The starting design is an antibody Fv, a heavy chain (HC) paired with a light chain (LC), modelled against an arsenate reductase of the glutaredoxin type from Bacteroidota. Enzymes of this kind reduce arsenate to arsenite. The target sequence used here may be one domain of the full protein.

Target: MTTIYHNPRCGKSREGLAIMEQSGQEFQIIKYLDTPLSKEDIQKLLKKLQYKPIELIRQKETIWKEHFKGKELSDEQIIEAMVQYPKLIERPIVVVGNKAVVGRPPEKIKDLL

Starting design, both chains: VH: EVQLQQSGPELVKPGASVKMSCKASGYAVTYSFMHWVKQKPGQGLEWIGYISFYDGSAKYNEKFKGKATLTSDKSSSTAYMELSSLTSEDSAVYYCARDPHFDYWGQGTLVTVSA VL: DIVMTQSPATLSVTPGDRVSLSCRASQSIGDELHWYRQKSHESPRLLIKYGSESVSGIPSRFSGSGSGSDFTLSINSVEPEDVGVYYCQNGYIESLTFGSGTKLEIK

Backbone model:
């Protein structure tokens, strides 16, 4: 199922959504700040992205700087940070089948469609 | 090609209301927002607010609450703005612009409020 | 409310000059900063999106830099058609605001 993980307050996330609409494909929208992602959900996303957990973290966020920056964190601890603080998750994320991209820049989304 | 076509100029009396339109073409509007911007003669740009084509919700700059009313019609891909209780301070060009980074603007609707 | 401060208010230049226009946000806005040029009697036109990203159809002499609260628009060789008013915009949807503009003139 083609899916966009969307934050409506983010301009690049809204641009990604526009690209999805323009494609004419059916897709679902997950507002991940409203519908919590589980540890398992994040692990699946990371696998499809081929990312290490730290690569999905918005490291300039105040939450990251105040609670996590400078610590020796395992991959599991970084994933738990994203479970606890969904704002840390980089966006938008688009999943098509077994592949995913982070739409930054949003034009990368076209590579999956 | 993306186009935002706005309704024509309006000459109106103080105390009246005016409703203008912005018709989008060349893209699907289902999940999009349309923004509105005011520019008084010789002055800068002021953001008024946006309207969602998806659910009809609007967000306003606090300065324009009670002055502007934003609506949309998804089936015609048209956004509307109504300005109420017009005064000379409302004389301006009003633009619509496409969310999120205003890559397309309408041509503007000139509103002149004159006794 | 986020205030967008642009400087200088007016910039008079000779064709071929390299110029920089400053935009400062009163709070960090991340990369939600866009630049527009408005020529006389025209709608504004997007020049640079998200602080530094290029826009299709815009000459390569325009570039953007900066992030957070301090942003710069650069024109590496001003041409006569670049006359107009340049606006920066905080594009953050909850508090969208424009700067006051920088007028670019040819001497």
């Amino acid at each position: 199922m083609t899916t966009i993980y969307h934050n409506p307050r983010c301009g690049k996330s809204r641009e990604g959504l526009a690209i999805m609409e323009q494609s004419g494909q059916e897709f679902q929208i997950i507002k991940y700040l409203d519908t919590p992602l589980s540890k398992e959900d994040i692990q699946k996303l990371l696998k499809k992205l081929q990312y290490k957990p730290i690569e999905l973290i918005r490291q300039k966020e105040t939450i990251w700087k105040e609670h996590f920056k400078g610590k020796e964190l395992s991959d599991e601890q970084i994933i738990e940070a994203m479970v606890q603080y969904p704002k840390l998750i980089e966006r938008p994320i688009v999943v098509v089948g077994n592949k995913a991209v982070v739409g930054r820049p949003p034009e990368k989304i076209k590579d999956l469609l | 090609e993306v186009q935002l076509q706005q309704s024509g100029p309006e000459l109106v009396k103080p105390g009246a209301s005016v409703k203008m339109s912005c018709k989008a073409s060349g893209y699907a509007v289902t999940y999009s927002f349309m923004h509105w911007v005011k520019q008084k003669p010789g002055q800068g740009l002021e953001w008024i607010g946006y309207i969602s084509f998806y659910d009809g919700s609007a967000k306003y700059n606090e300065k324009f609450k009670g002055k502007a009313t934003l609506t949309s019609d998804k089936s015609s891909s048209t956004a509307y703005m109504e300005l109420s209780s017009l005064t000379s301070e409302d004389s301006a060009v009003y633009y619509c612009a496409r969310d999120p980074h205003f890559d397309y603007w309408g041509q503007g609707t000139l509103v002149t409020v004159s006794a | 409310d986020i205030v967008m401060t642009q400087s200088p208010a007016t910039l008079s230049v000779t064709p071929g000059d390299r110029v920089s226009l400053s935009c400062r946000a009163s709070q960090s806005i991340g990369d939600e900063l866009h630049w527009y040029r408005q020529k006389s009697h025209e709608s504004p036109r997007l020049l640079i999106k998200y602080g530094s990203e290029s826009v299709s159809g815009i000459p390569s002499r325009f570039s953007g830099s900066g992030s957070g609260s301090d942003f710069t628009l650069s024109i590496n060789s001003v041409e006569p058609e670049d006359v107009g008013v340049y606006y920066c915009q905080n594009g953050y949807i909850e508090s969208l605001t424009f700067g006051s503009g920088t007028k670019l003139e040819i001497k």

Every structure below is a model, and every effect on binding comes from a computed score of the interface; nothing here has been measured at the bench. Residues are numbered sequentially along each chain as shown, not by an antibody numbering scheme.

The modelled binder sits over a strongly charged patch. The first heavy-chain loop (CDR-H1) lies along target Glu21: HC Thr30 and HC Tyr31 both hydrogen-bond to it, and HC Tyr31 also rests against Leu17 and Ile29. Next to it, HC Phe33 lies against target Arg14. In CDR-H3, HC Asp99 forms a salt bridge with that same arginine, while HC Pro100 nestles among Gly11, Arg14 and Glu15, and HC His101 touches Glu15.

The light chain covers the other side. LC Asp31 pairs with target Lys12 and Arg104, LC Lys49 with Glu15 and Glu107, LC Glu53 with Lys12, and LC Glu94 with Arg9. LC Glu32 and LC Tyr50 hydrogen-bond to the backbone of Gly11. LC Tyr50 also covers Gly11 and Lys12 and reaches Glu15, and LC Ile93 sits against Arg9 and Arg14.

Each candidate below changes the working design, meaning the best version so far.

**Candidate 1: HC G26Y + LC D31Q**

With HC G26Y + LC D31Q, the association of this binder with the target is predicted to deteriorate. The working design stays as it was.

HC Gly26, in CDR-H1, only grazes target Gln22, and the Tyr that replaces it finds no lasting partner. LC Asp31, in CDR-L1, starts with salt bridges to target Lys12 and Arg104; Gln31 keeps neither. LC Ile93 also loses its contact with Arg9. A likely factor is charge, since Gln is neutral and cannot form a salt bridge, but the two swaps are not separated here.

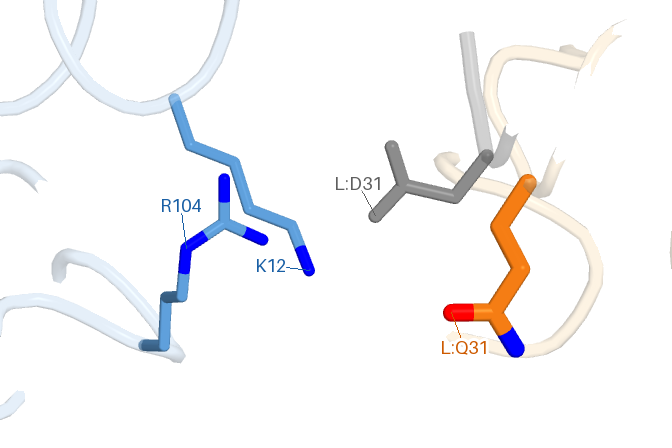
LC D31Q near target Lys12 and Arg104, with the old side chain in gray, the new one in orange and the target's residues in blue. These views use one predicted model apiece and draw its polar contacts as dashes; the text goes by what most predictions agree on, which may be fewer bonds.

**Candidate 2: HC A28L + HC D99S**

Swapped into the working design, the HC A28L + HC D99S change is predicted to impair binding to the target badly. It is not carried forward.

In the working design, HC Ala28 sits against target Glu21 from CDR-H1, and HC Asp99 in CDR-H3 contacts Arg14 and forms a salt bridge with it. The model of the variant is too uncertain to show what Leu28 or Ser99 does instead. Ser has no charge to offer Arg14, which may be part of the problem, but the pair doesn't say how much each swap costs.

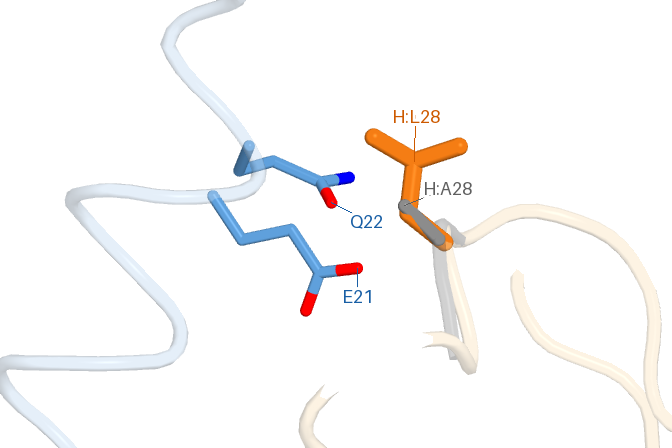
HC A28L near target Glu21 and Gln22, with the variant laid onto the earlier design's pose.

**Candidate 3: LC I93V**

The predicted grip of the LC I93V variant on the target loosens severely, so the working design is unchanged.

LC Ile93 is in CDR-L3, where its greasy side chain lies against target Arg9 and Arg14. Val is also greasy, only one carbon smaller. This is a single swap, so the predicted loss belongs to it, but the variant's placement can't be trusted enough to read its contacts. The smaller side chain may fill the space less well, though that alone hardly accounts for so large a drop.

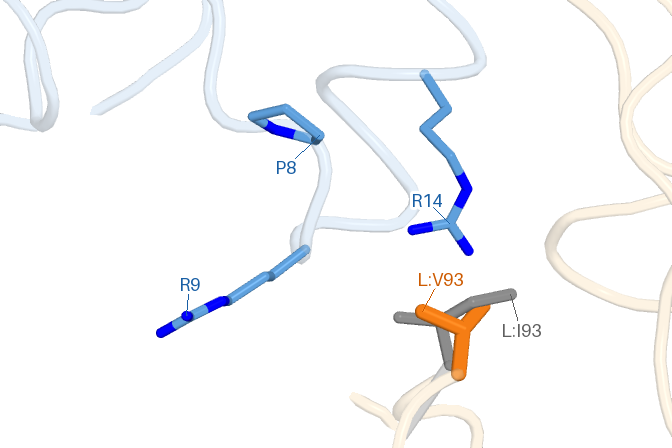
LC I93V near target Pro8, Arg9 and Arg14.

**Candidate 4: LC Y50R + LC I93E**

With LC Y50R + LC I93E, the association of this binder with the target is predicted to deteriorate sharply. Neither swap is kept.

LC Tyr50, in CDR-L2, does several jobs at once: it covers target Gly11 and Lys12, hydrogen-bonds to the backbone of Gly11, and hydrogen-bonds to Glu15. LC Ile93 is the contact with Arg9 and Arg14 described above. No reliable docked arrangement emerges for Arg50 or Glu93. One plausible cost is the loss of the aromatic ring at position 50, where Arg would also bring positive charge towards Lys12. The effects of the two swaps can't be told apart.

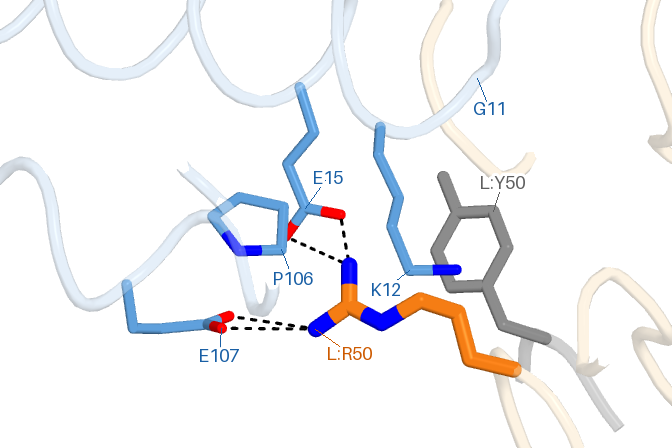
LC Y50R near target Gly11, Lys12, Glu15, Pro106 and Glu107.

**Candidate 5: HC F33L + LC L96S**

Swapped into the working design, the HC F33L + LC L96S change is predicted to boost binding to the target. Both swaps are carried forward, so the working design now has HC Leu33 and LC Ser96.

The contacts don't explain this gain. HC Phe33, in CDR-H1, lies against target Arg14, whereas Leu33 only brushes it. LC residue 96, in CDR-L3, has no lasting target contact before or after. What the result does suggest is that the aromatic contact from position 33 is dispensable in this pairing.

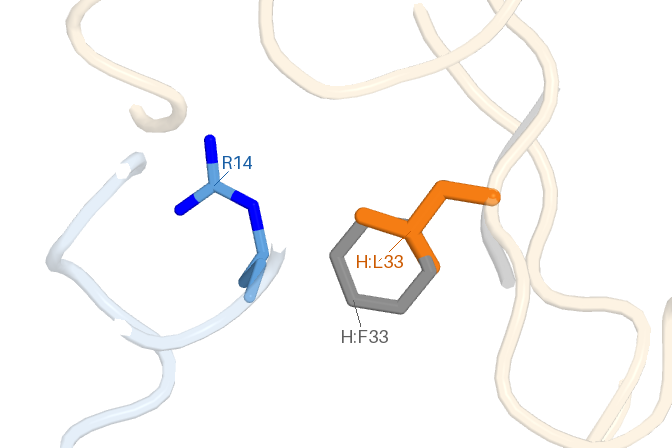
HC F33L near target Arg14.

**Candidate 6: HC D99L**

The predicted grip of the HC D99L variant on the target loosens severely. The working design keeps Asp99.

This swap is alone, so it tests position 99 directly. Asp99 contacts target Arg14 and forms a salt bridge with it. Leu is similar in bulk but uncharged, so it cannot replace that pairing, which is the likeliest reason for the drop. The variant's own contacts are too poorly defined in the model to add more.

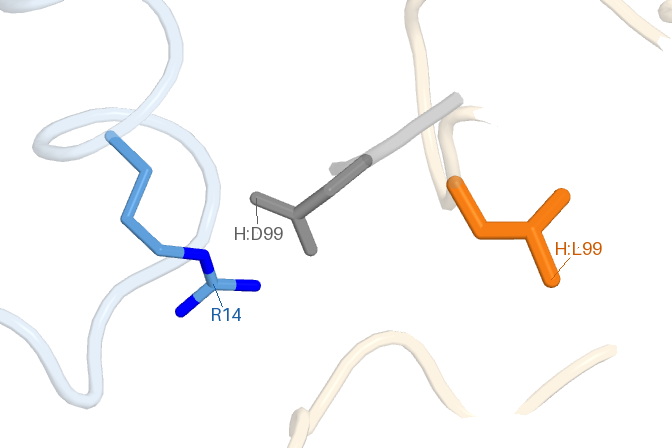
HC D99L near target Arg14, with the variant laid onto the earlier design's pose.

**Candidate 7: HC L33D + LC Y50H**

With HC L33D + LC Y50H, the association of this binder with the target is predicted to deteriorate. The working design stays put.

HC Leu33 makes only slight contact with target Arg14, and Asp33 makes no steady one, despite its opposite charge. In the current working design, LC Tyr50 hydrogen-bonds to the backbone of both Gly11 and Lys12. His50 still covers those two residues and still hydrogen-bonds to Glu15, but the backbone hydrogen bonds are gone. HC Pro100 also loses its contact with Gly11. The missing hydrogen bonds may contribute, though the two swaps came together.

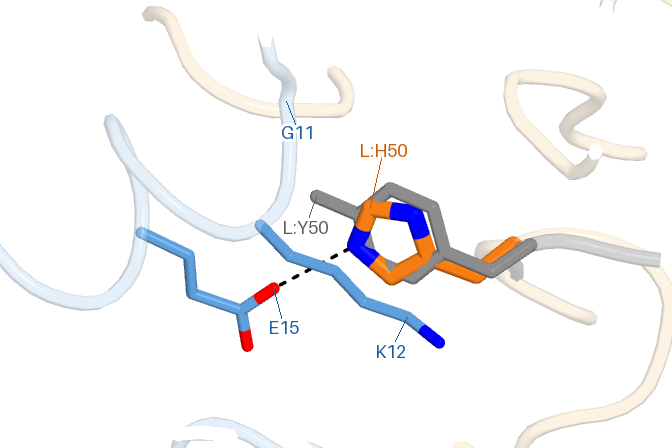
LC Y50H near target Gly11, Lys12 and Glu15.

**Candidate 8: HC A28Y + LC K49N**

Swapped into the working design, the HC A28Y + LC K49N change is predicted to impair binding to the target. It is dropped.

HC Tyr28 touches target Glu21, just as Ala28 does. The clear difference is at LC position 49, a framework residue: Lys49 forms salt bridges with Glu15 and Glu107, while Asn49 has no steady contact. Asn is neutral, so losing those charge pairs is a reasonable suspect, though Tyr28 can't be cleared.

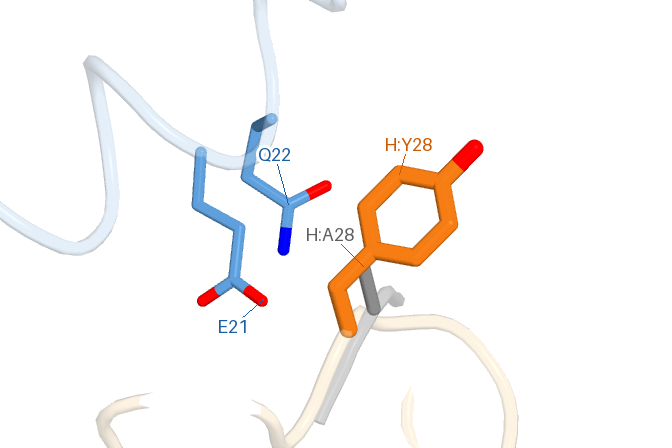
HC A28Y near target Glu21 and Gln22.

**Candidate 9: LC E53L**

The predicted grip of the LC E53L variant on the target neither tightens nor loosens to any meaningful degree. With no gain, the swap isn't adopted, and Glu53 stays.

LC Glu53, in CDR-L2, has a salt bridge with target Lys12 but also sits near Glu107, which has the same negative charge. Leu53 gives up both and only skims Lys12 and Pro105. A fair inference is that losing the attraction and losing the repulsion roughly cancel.

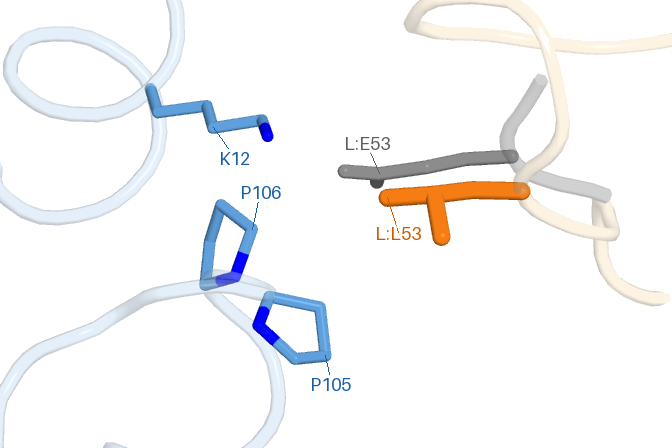
LC E53L near target Lys12, Pro105 and Pro106.

**Candidate 10: HC D99E**

With HC D99E, the association of this binder with the target is predicted to deteriorate sharply. Asp99 remains.

This is the gentlest swap on paper at this CDR-H3 position: Glu keeps the negative charge that Asp99 uses against target Arg14 and adds one carbon of length. Yet the model gives no dependable placement for the variant. Charge alone therefore seems insufficient, and the longer side chain may not fit the space that Asp occupies.

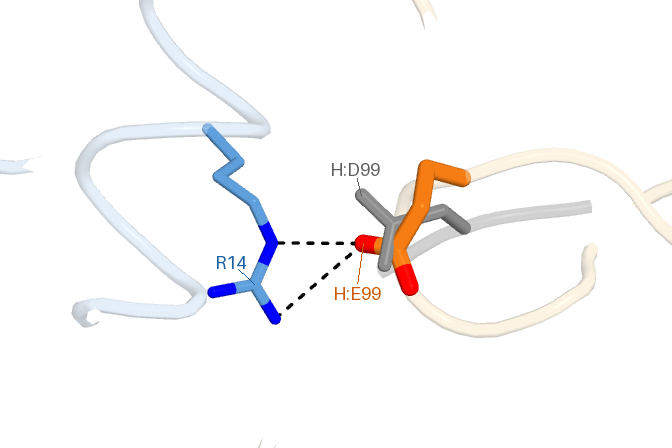
HC D99E near target Arg14.

**Candidate 11: HC P100S + LC I93V**

Swapped into the working design, the HC P100S + LC I93V change is predicted to impair binding to the target severely. Neither swap is retained.

HC Pro100 sits in CDR-H3 against target Gly11, Arg14 and Glu15, and LC Ile93 in this working design lies against Arg14. How Ser100 and Val93 would sit is unresolved. Both swaps trim nonpolar bulk, which may weaken the packing. I93V also had a severe predicted cost by itself in the starting design, so this pair says little about Ser100 specifically.

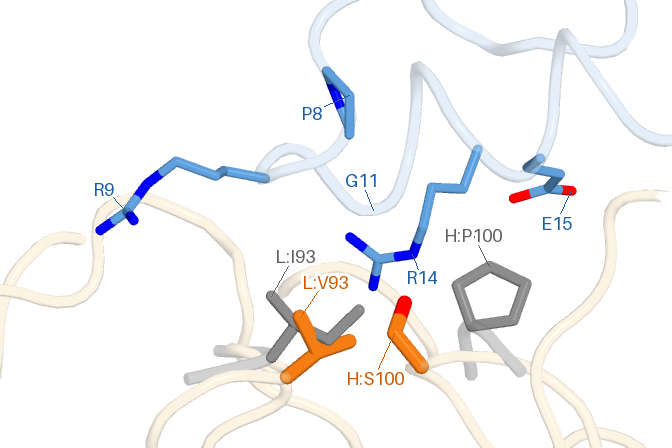
HC P100S + LC I93V near target Pro8, Arg9, Gly11, Arg14 and Glu15, with the variant laid onto the earlier design's pose.

**Candidate 12: LC Y50N + LC I93P**

The predicted grip of the LC Y50N + LC I93P variant on the target loosens. The working design is unchanged.

LC Asn50 keeps contact with target Lys12 and the hydrogen bond to Glu15, but loses Gly11 and the hydrogen bonds to the backbone of Gly11 and Lys12. LC Pro93 touches both Arg9 and Arg14, where Ile93 touched only Arg14. Elsewhere, LC Tyr92 gains Arg9, HC Pro100 loses Gly11, and LC Glu53 ends up near the like-charged Glu15. The smaller, non-aromatic Asn may cover the surface less well, but the share due to each swap is unknown.

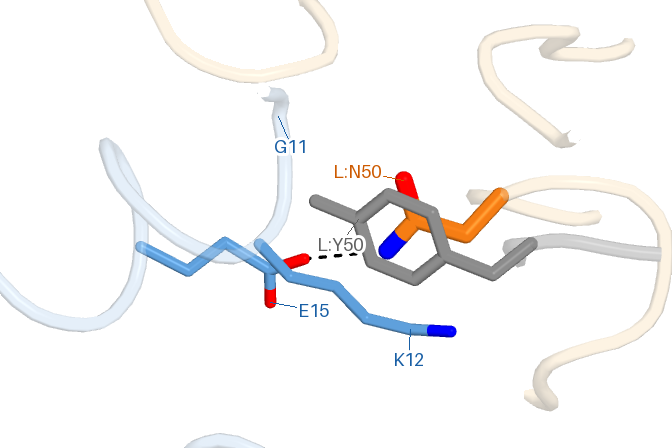
LC Y50N near target Gly11, Lys12 and Glu15.

**Candidate 13: HC P100A**

With HC P100A, the association of this binder with the target is predicted to deteriorate sharply. Pro100 stays.

Here position 100 is tested alone. Pro100 touches target Gly11, Arg14 and Glu15; Ala100 keeps only Gly11. LC Tyr50 picks up some extra contact with Glu15, evidently not enough to compensate in the model. Ala is smaller than Pro, so lost packing is the simplest explanation.

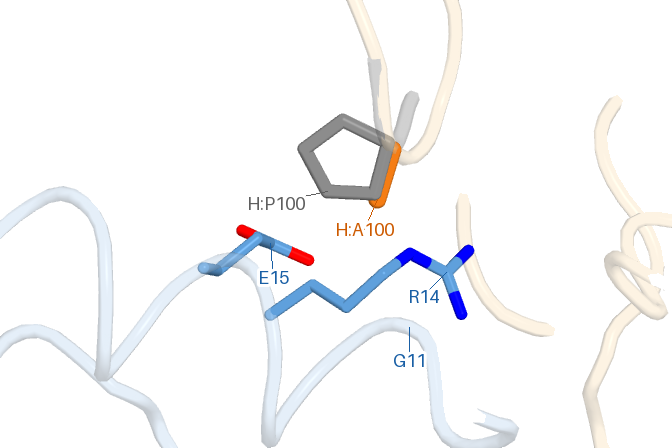
HC P100A near target Gly11, Arg14 and Glu15.

**Candidate 14: LC Y50Q + LC I93E**

Swapped into the working design, the LC Y50Q + LC I93E change is predicted to impair binding to the target severely. It goes no further.

LC Gln50 keeps only its contact with target Lys12, losing Gly11 and all of Tyr50's hydrogen bonds. LC Glu93 makes just glancing contact with Arg9 and Arg14, despite its opposite charge. HC Pro100 loses Gly11, and LC Glu32 loses its hydrogen bond to that residue's backbone. Gln is polar but has no aromatic ring, which may be why it covers less here; Glu93 may be equally to blame.

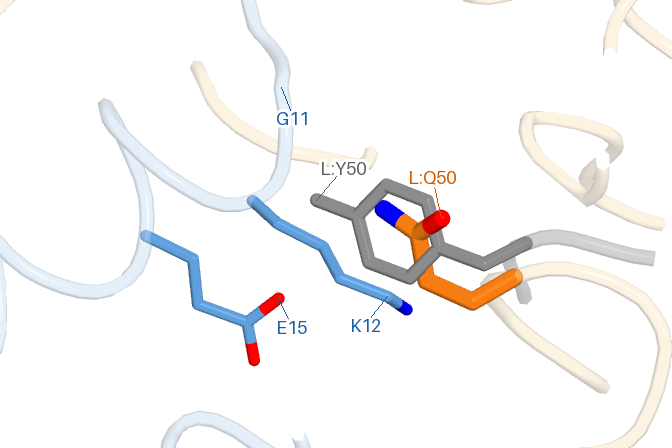
LC Y50Q near target Gly11, Lys12 and Glu15.

**Candidate 15: LC G91Y + LC I93Q**

The predicted grip of the LC G91Y + LC I93Q variant on the target loosens. Both swaps are set aside.

LC Gly91, in CDR-L3, is only just in reach of target Arg14, while Tyr91 contacts it fully and hydrogen-bonds to it. LC Ile93 goes the other way: its firm contact with Arg14 becomes a light touch on Arg9 and Arg14 from Gln93. The polar Gln may be a poorer packing partner than Ile, but the pair doesn't isolate it. New contacts at one position evidently don't guarantee a better predicted interface.

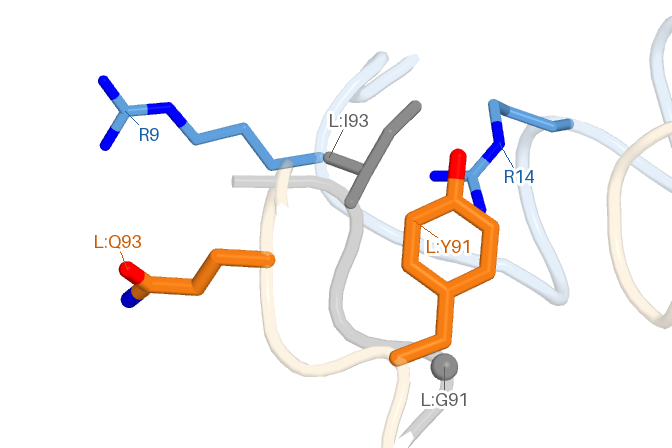
LC G91Y + LC I93Q near target Arg9 and Arg14, with the old binder laid onto the new pose.

**Candidate 16: HC V29N**

With HC V29N, the association of this binder with the target is predicted to improve. Asn29 joins the working design.

HC Val29, in CDR-H1, has only marginal contact with target Glu21. Asn29 hydrogen-bonds to Glu21 through its own backbone, not its side chain, and neighboring HC Ala28 gains contact with Gln22. This is a single swap, so the predicted gain is its own. The polar Asn may favor a loop arrangement that allows these contacts, though the model doesn't prove that.

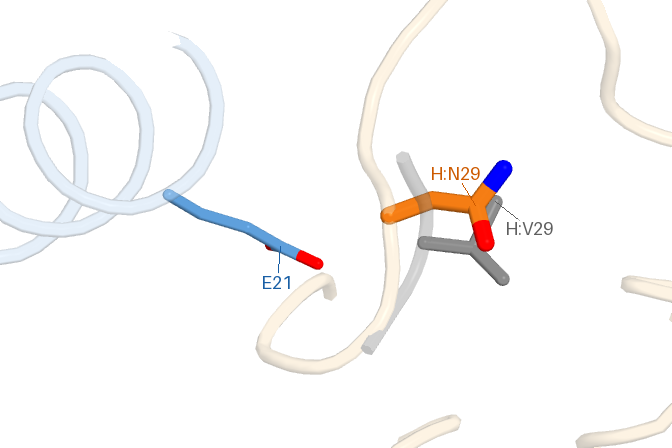
HC V29N near target Glu21.

**Candidate 17: LC G30E + LC Y92L**

Swapped into the working design, the LC G30E + LC Y92L change is predicted to boost binding to the target. Both swaps are carried forward.

LC Gly30, in CDR-L1, has no steady target contact. Glu30 forms salt bridges with target Arg58 and Arg91, although it also sits near the like-charged Glu61. LC Tyr92, in CDR-L3, goes from a faint contact with Arg9 to none as Leu. The new opposite-charge pairs make Glu30 the likelier source of the gain, but Y92L was never tested apart from it.

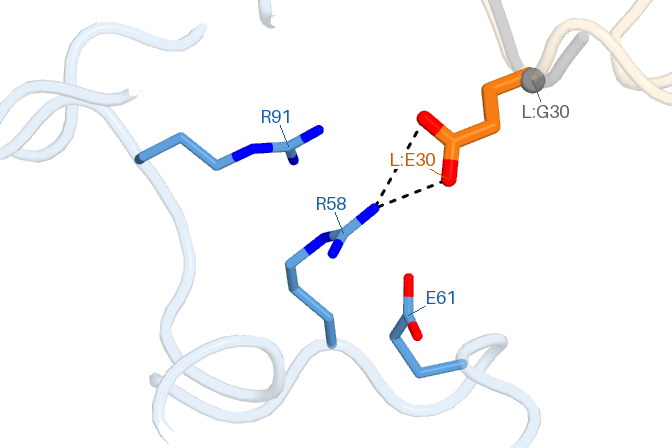
LC G30E near target Arg58, Glu61 and Arg91.

**Where the design ends up**

The last working design is the best overall, and its predicted binding is far better than the starting design's. It combines HC V29N + HC F33L with LC G30E + LC Y92L + LC L96S.

Final design, both chains: VH: EVQLQQSGPELVKPGASVKMSCKASGYANTYSLMHWVKQKPGQGLEWIGYISFYDGSAKYNEKFKGKATLTSDKSSSTAYMELSSLTSEDSAVYYCARDPHFDYWGQGTLVTVSA VL: DIVMTQSPATLSVTPGDRVSLSCRASQSIEDELHWYRQKSHESPRLLIKYGSESVSGIPSRFSGSGSGSDFTLSINSVEPEDVGVYYCQNGLIESSTFGSGTKLEIK

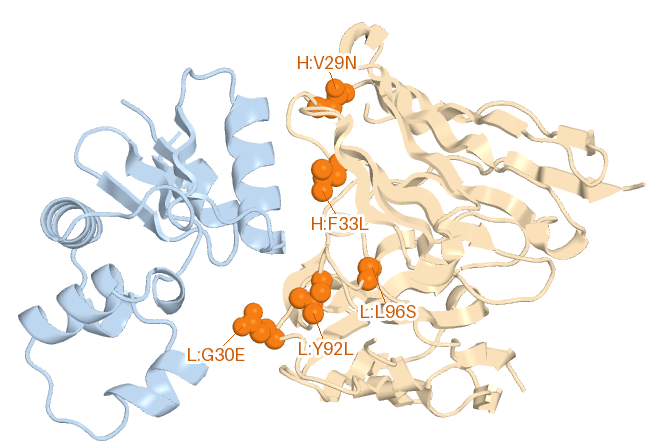
The whole final complex, with the target in pale blue, the binder in pale orange and the side chains that differ from the start as orange spheres.

**What this target wants from a binder**

The predictions favor matching the target's alternating charges while keeping a few snug contacts between them. HC Asp99 opposite target Arg14 is the strictest position: Leu and Glu each fail badly in the model when tested alone, and Ser does so alongside another swap. Keep Asp itself, not just a negative charge. HC Pro100 also looks important, since Ala alone carries a large predicted cost.

On the light chain, keep Ile93. Val alone is severely worse in the model, and every pair that replaces Ile93 with Glu, Gln, Pro or Val also loses ground. Tyr50 looks valuable for combining an aromatic surface with hydrogen bonds around Gly11, Lys12 and Glu15. Arg, His, Asn and Gln all accompany predicted losses there, but always with a second swap.

For charge, the predictions favor negative side chains facing target Lys12, Arg104, Arg58 and Arg91, as with LC Asp31 and Glu30, and a positive one facing Glu15 and Glu107, as with LC Lys49. The evidence for all three comes from paired swaps, so it is suggestive. LC Glu53 is more forgiving, probably because it has a like-charged neighbor.

Along target Glu21, the backbone hydrogen bonds of CDR-H1 are worth preserving, and HC Asn29 is a predicted gain in its own right. HC position 33 doesn't need an aromatic ring, at least alongside LC Ser96. Above all, avoid neutralizing a working charge pair, shaving down Pro100 or Ile93, or assuming that more contacts mean better binding.